The binder covers a patch of ubiquitin-fold modifier-conjugating enzyme 1, from a flowering plant, made up of one face of a long helix and the strand and loops beside it. The binder is a 74-residue miniprotein that lays its second and third helices against this surface.

Target: MEGWDPNTKSTLTRIPLLTTKAGPRDGAAWTQRLKEEYKSLIAYTQMNKSNDNDWFRISASNPEGTRWTGKCWYVHNLLKYEFDLQFDIPITYPATAPELELPEIDGKTQKMYRGGKICLTVHFKPLWAKNCPRFGIAHALCLGLAPWLAAEIPILVDSGAIKHKDDAATSAES

Starting binder: QSEEESLFEMLLRRIKEEVRERIRRNGVSPASFIVTVMNRAIQFWNNNDFDDEEDQEEFSEFVDELDEFLDEFQ

Computed backbone of the complex, before any changes:
């Protein structure tokens, strides 16, 4: 039994796999792994743009490539909701997946740990471990964050826990 | 047609010049080269409407050339 819907499973198979088993303290091997991370992320964003679903933008925000920040979006009832997205690469990466954070909604759902760290399904960690080192940041977004947003944001919006940021509709003019 | 440098070729040349200049000035780590170069590529992708498959293919080739360039610095 999978823990994911068919669309997630299909998307996952198209994201380039990584090869280098290296974390932040592994010198030149980390440099090679970091290149692989960027290339797989770029491929995933190209796929998303082709599918008219450009739902995240992230990049490393420190020189070592271990702090990642950006934004993600989810469309609910024709309104686009925007969230800050952040995470650190753990020292034991890639054996340990990064813990993805949405700090703006910290404390607003039981599907979240302290600091806005999203709570993933029980199926995630076993799948990540089974595929180490082939899964990277893009795979964590695909398997973790995308399904989490789809499960939680509609509930939070409909309950009134999240308000639209007074931004124009997602079809706003240039 | 013997047109000028494409947009991607121009950006590639400018990125290479910037990286080489930073090396001359000292003080950058190998990981920071990758972060700098790839963040510029992502920013460029995000700031432009590359809508069709030809543009996306050109961007993929551009990323591959950046990857090869980064290998020069080991």

All structures and binding effects here are computed, and would need confirming by experiment. Residues belong to the binder unless I assign them to the target.

The first mutant is Ile34→Val in helix 2, where isoleucine rests against target Thr31, Leu34, Lys35 and Tyr38. The variant is predicted to gain affinity, and becomes the incumbent, the design on which further swaps are made. Valine keeps all those partners except target Thr31, while Ala31 eases away from target Glu64. Lost contacts hardly explain a gain, though the smaller side chain may fit more comfortably.

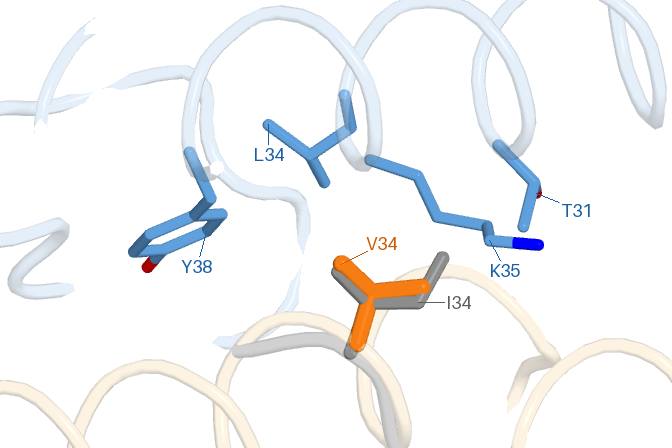
Ile34→Val with target Thr31, Leu34, Lys35 and Tyr38, showing the old side chain in gray, the new in orange and target residues in blue. Each close-up shows one of several predicted models, with close polar atoms joined by dashes; the text goes by what most predictions agree on, which may be fewer bonds.

Next come Asn46→His, Phe50→Met, Ser60→Gly and Asp67→Glu together. On the target, the old residues respectively touch Arg57, graze Lys49, hydrogen-bond to Gln46 and form salt bridges with Lys35 and Lys39. My expectation is that this set weakens binding. Glycine cannot make serine's hydrogen bond, Glu67 pairs only with target Lys39, and Leu70 leaves target Lys35; any of these losses could matter.

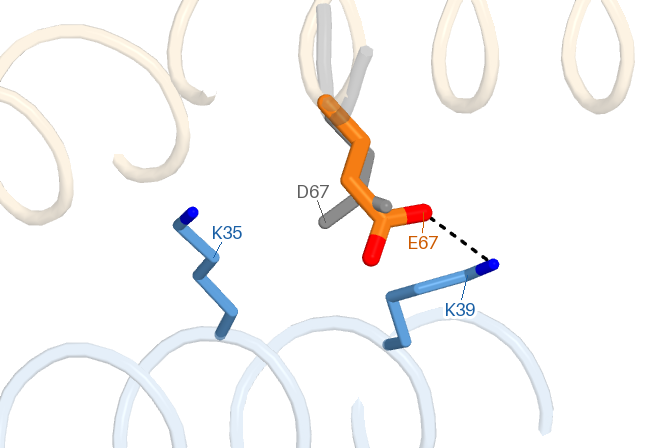
Asp67→Glu beside target Lys35 and Lys39.

Asn39→Asp changes an amide that hydrogen-bonds to target Tyr38 and the backbone of target Ala60. My read of the prediction: probably a loss in affinity. Aspartate holds target Tyr38 and meets target Ser59, but the backbone bond goes, as do the links from Asp51 to target Lys49 and Ser60 to target Gln46. The cost may lie in these lost contacts more than in the charge itself.

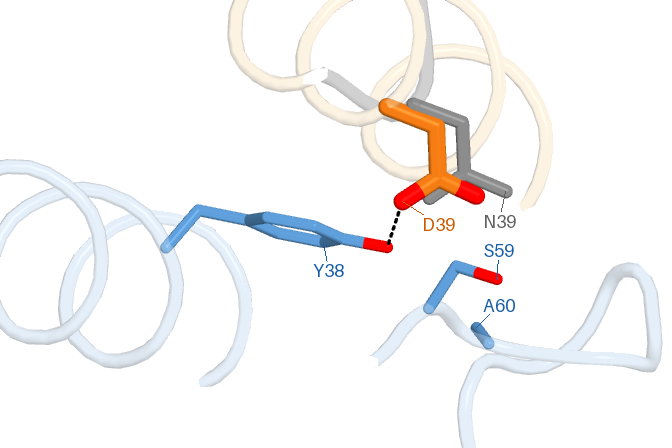
Asn39→Asp with target Tyr38, Ser59 and Ala60.

Pro30→Val, Met38→Gly, Asn46→Glu and Leu70→Met replace residues lying against target Thr31, Tyr38, Arg57 and Lys35, respectively. The modelled interaction suffers badly. Glycine all but abandons the target tyrosine, and Glu46 brings a negative charge close to target Asp54. Lost packing and repulsion are both plausible causes.

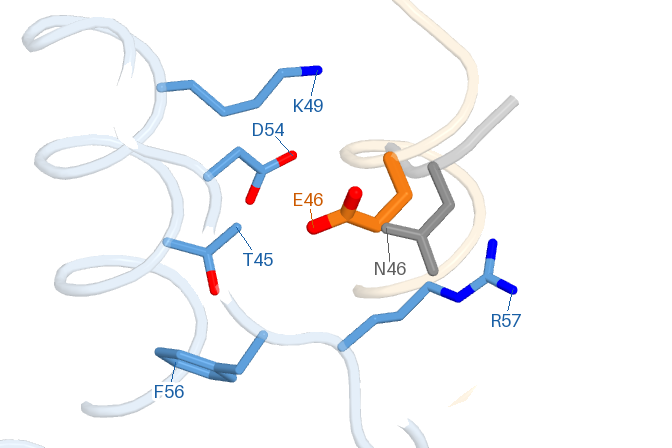
Asn46→Glu among target Thr45, Lys49, Asp54, Phe56 and Arg57.

Another mutant combines Glu3→Ser, Ser32→Ala, Val34→Ile and Ser60→Asn. Glu3 has no steady partner, Ser32 meets target Pro63, Val34 sits on the target helix, and Ser60 bonds to target Gln46. This variant is predicted to lose a great deal of affinity. Yet the swapped positions keep their contacts, and Ile34 regains target Thr31. Undoing the earlier valine swap may contribute, as may Trp45 leaving target Thr45 and Asp51 leaving target Lys49, but the size of the drop is unexplained.

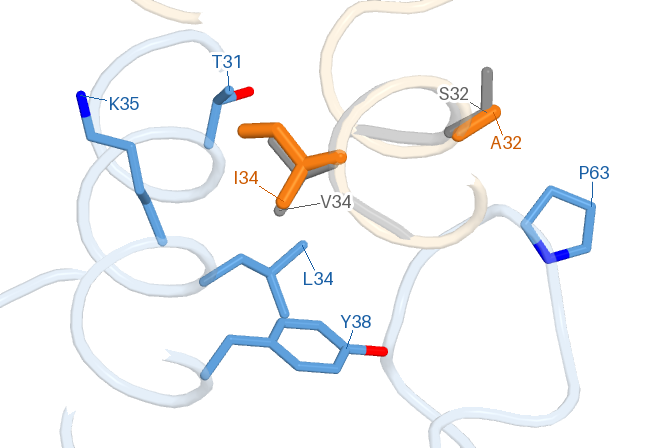
Val34→Ile and Ser32→Ala with target Thr31, Leu34, Lys35, Tyr38 and Pro63.

Asp64→Glu lengthens an acid in helix 3 that pairs with target Lys39. I expect binding to be about unchanged, and the incumbent stays. Glutamate makes the same salt bridge, presumably because a flexible lysine can accommodate either length.

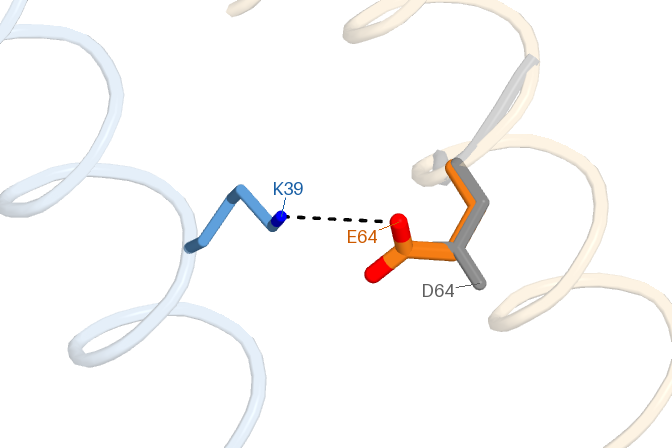
Asp64→Glu opposite target Lys39.

With Pro30→Arg, Met38→Glu, Phe50→Ile and Leu70→Tyr, the outgoing residues touch target Thr31, Tyr38, Lys49 (only faintly) and Lys35. Here's my read on the computed result: probably a large loss in affinity. The binder cannot be placed reliably, so there are no new contacts to interpret. A carboxylate in place of methionine beside the target's aromatic ring is one suspect among the four swaps.

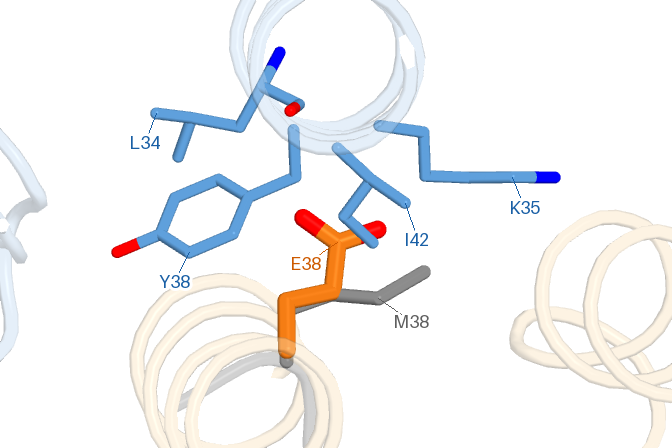
Met38→Glu with target Leu34, Lys35, Tyr38 and Ile42.

Now take Ile42→Val, Phe50→Tyr, Phe59→Leu and Ser60→Lys. Binder Ile42 nestles against target Tyr38 and Ile42, Phe50 brushes target Lys49, Phe59 covers target Ile42 and Gln46, and Ser60 bonds to that glutamine. The predicted interaction suffers heavily. Val42 and Leu59 keep the same partners, though smaller side chains may fill the space less well. Tyr50 stays marginal, and Lys60 finds no lasting contact.

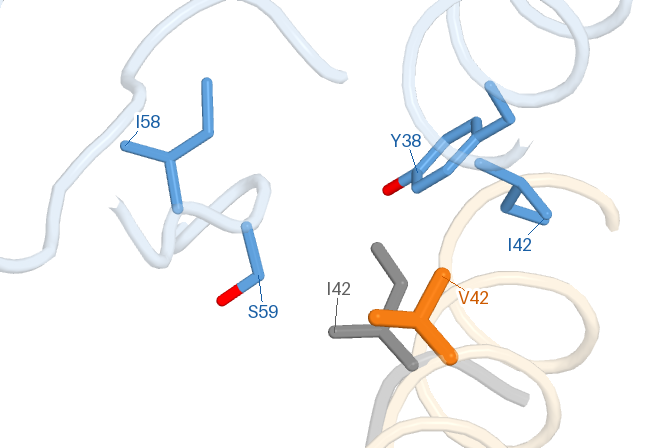
Ile42→Val facing target Tyr38, Ile42, Ile58 and Ser59.

Ile42→Gln, Asp64→Gln, Asp67→Asn and Gln74→Leu alter the same isoleucine, two acids that between them hold target Lys35 and Lys39, and a terminal residue skimming target Thr31 and Lys35. The variant is expected to lose much of its affinity. Gln42 reaches the backbone of target Ile58 and Leu74 settles on target Thr31, but position 42 loses target Ile42, and both acids' salt bridges vanish. The new contacts apparently cannot make up for the lost packing and charge pairing.

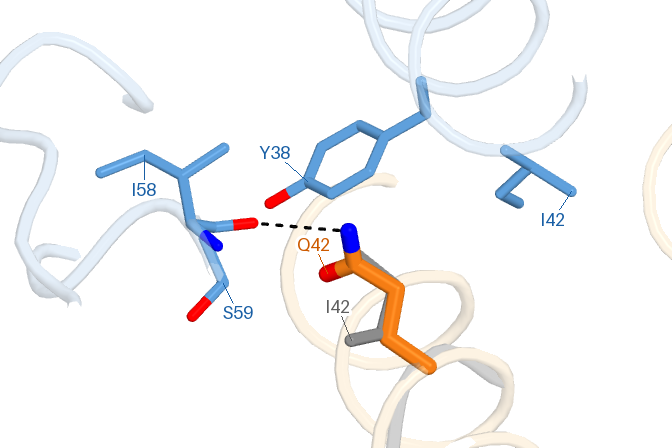
Ile42→Gln facing target Tyr38, Ile42, Ile58 and Ser59.

Met38→Arg, on its own, replaces the methionine lying on target Tyr38. My prediction is that it weakens binding sharply. No dependable bound arrangement emerges. Since this is a single swap, I infer that the site tolerates a long, charged side chain poorly.

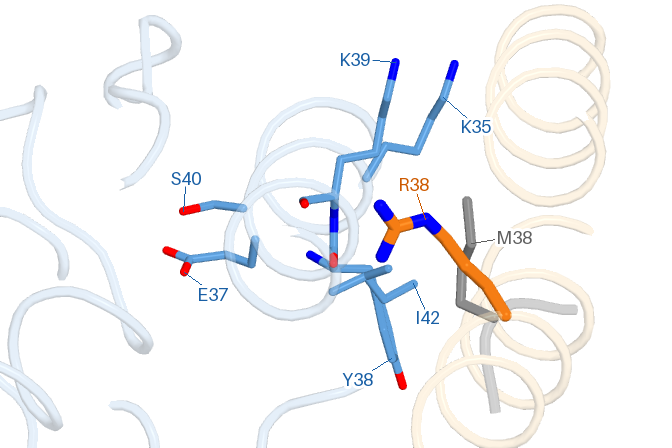
Met38→Arg, laid onto the earlier design's pose, near target Lys35, Tyr38, Lys39 and Ile42.

Asn46→Gln adds a methylene to the amide resting on target Arg57. My read of the model: affinity probably falls. Glutamine also reaches target Thr45, and Gln43 and Asn47 gain hydrogen bonds to target Ser59 and Arg57. However, Trp45 loses that threonine, and Asp51 and Asp64 lose their salt bridges, which may outweigh the local gains.

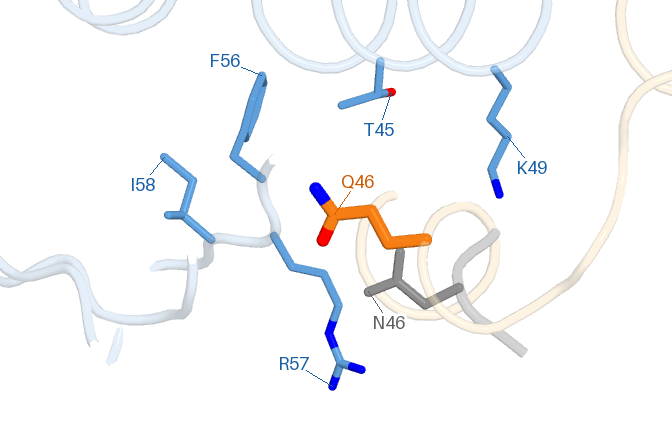
Asn46→Gln with target Thr45, Lys49, Phe56, Arg57 and Ile58.

In the mutant Pro30→Gly, Gln56→Asn, Asp67→Gln and Asp71→Trp, the original proline touches target Thr31, the glutamine bonds to target Gln46, and both acids pair with target Lys35, Asp67 also with target Lys39. The computed interaction suffers. Gly30 makes little contact, Asn56 retains only a backbone hydrogen bond, and Trp71 leans on target Gln32. Losing the acids' salt bridges is a likely part of the cost.

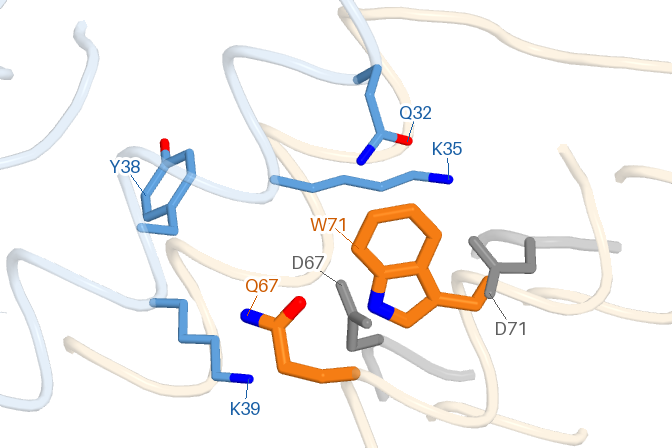
Asp67→Gln and Asp71→Trp with target Gln32, Lys35, Tyr38 and Lys39.

Pro30→Val, Ala31→Gln, Asn46→Arg and Gln74→Ser change the residues on target Thr31 (Pro30) and Arg57 (Asn46), plus two that only skim the target. This variant is predicted to bind far more weakly. Arg46 pairs with target Asp54 and bonds to the backbone of target Phe56, but sits near the positive target Arg57. That repulsion may hurt, as may Val30 losing contact and Val34 slipping off target Tyr38.

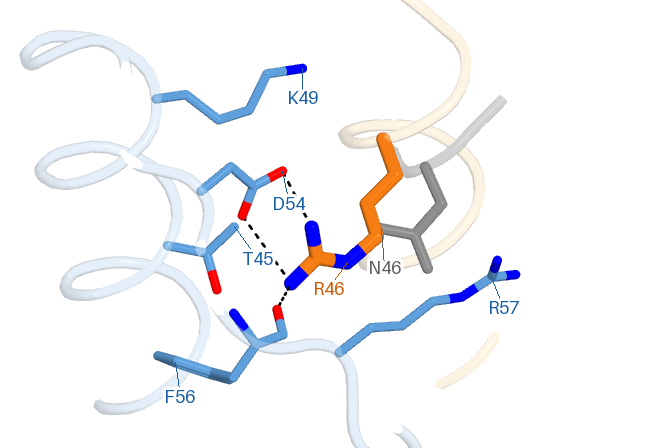
Asn46→Arg among target Thr45, Lys49, Asp54, Phe56 and Arg57.

Consider Ala31→Val, Asn39→Asp, Asn46→Gln and Asp64→Glu. On the target, the alanine grazes Glu64 and its surroundings, the first asparagine bonds to Tyr38 and Ala60, the second touches Arg57, and the acid pairs with Lys39. I expect this set to strengthen binding, and it becomes the incumbent. Val31 presses against target Glu64, Asp39 now keeps the bond to target Ala60, and Glu64 keeps the salt bridge. Binder Gln46 hydrogen-bonds to target Asp54, the backbone of target Phe56 and, through its own backbone, target Arg57. Singly, two of these swaps are unfavorable and one neutral, while Val31 is untested alone. Perhaps together they seat helix 2 differently, but no one swap can take the credit.

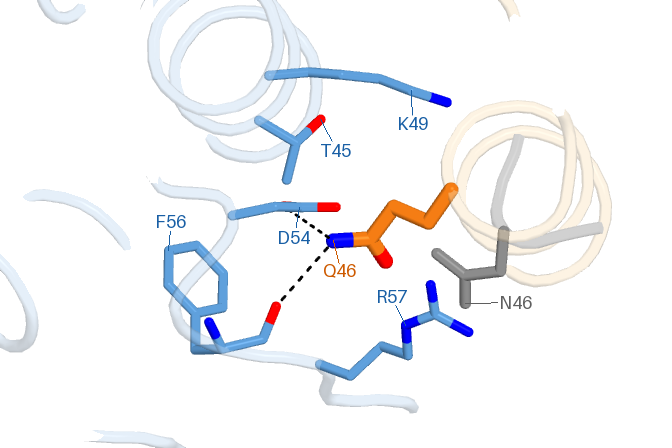
Asn46→Gln among target Thr45, Lys49, Asp54, Phe56 and Arg57.

Onto that design go Gln43→Asp, Phe59→Ile, Ser60→Asn and Asp71→Asn. Gln43 just reaches target Ser59, Phe59 covers target Ile42 and Gln46, Ser60 bonds to that glutamine, and Asp71 pairs with target Lys35. My read of the prediction: probably a steep loss. Ile59 misses target Ile42, Asp43 and Asn60 have no stable partners, and Asn71 trades the salt bridge for a hydrogen bond. A looser grip by helix 3 seems likely to contribute.

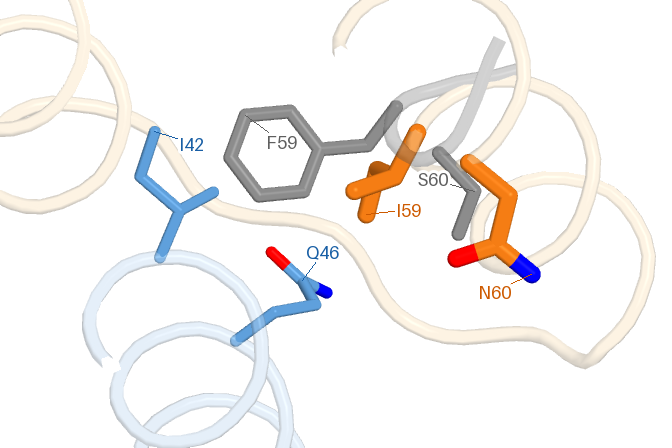
Phe59→Ile and Ser60→Asn with target Ile42 and Gln46, the old binder laid onto the new pose.

The best design overall carries Ala31→Val, Ile34→Val, Asn39→Asp, Asn46→Gln and Asp64→Glu. It is predicted to bind far better than the start, with a confidently modelled interface.

Final binder: QSEEESLFEMLLRRIKEEVRERIRRNGVSPVSFVVTVMDRAIQFWQNNDFDDEEDQEEFSEFVEELDEFLDEFQ

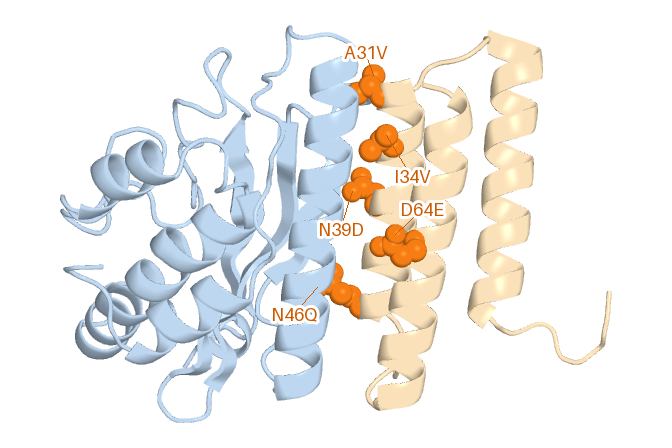
The final complex, target pale blue and binder pale orange, with side chains that differ from the start as orange spheres.

The predictions favor a hydrophobic center over target Tyr38 and Ile42: a compact valine at binder position 34, methionine at 38, isoleucine at 42 and phenylalanine at 59. Around it they favor acids at 64, 67 and 71 facing target Lys35 and Lys39, with either length serving at 64, and serine at 60 bonding to target Gln46. Along the target's strand and loops, binder Asp39 and a neutral Gln46 are favored in combination with Val31 and Glu64, though not singly. The clearest thing to avoid is arginine at 38. With less certainty, because those swaps come in groups, the predictions also discourage shrinking positions 38, 42 and 59 or making them polar, neutralizing the acids, and placing either charge at 46, near both Asp54 and Arg57 of the target.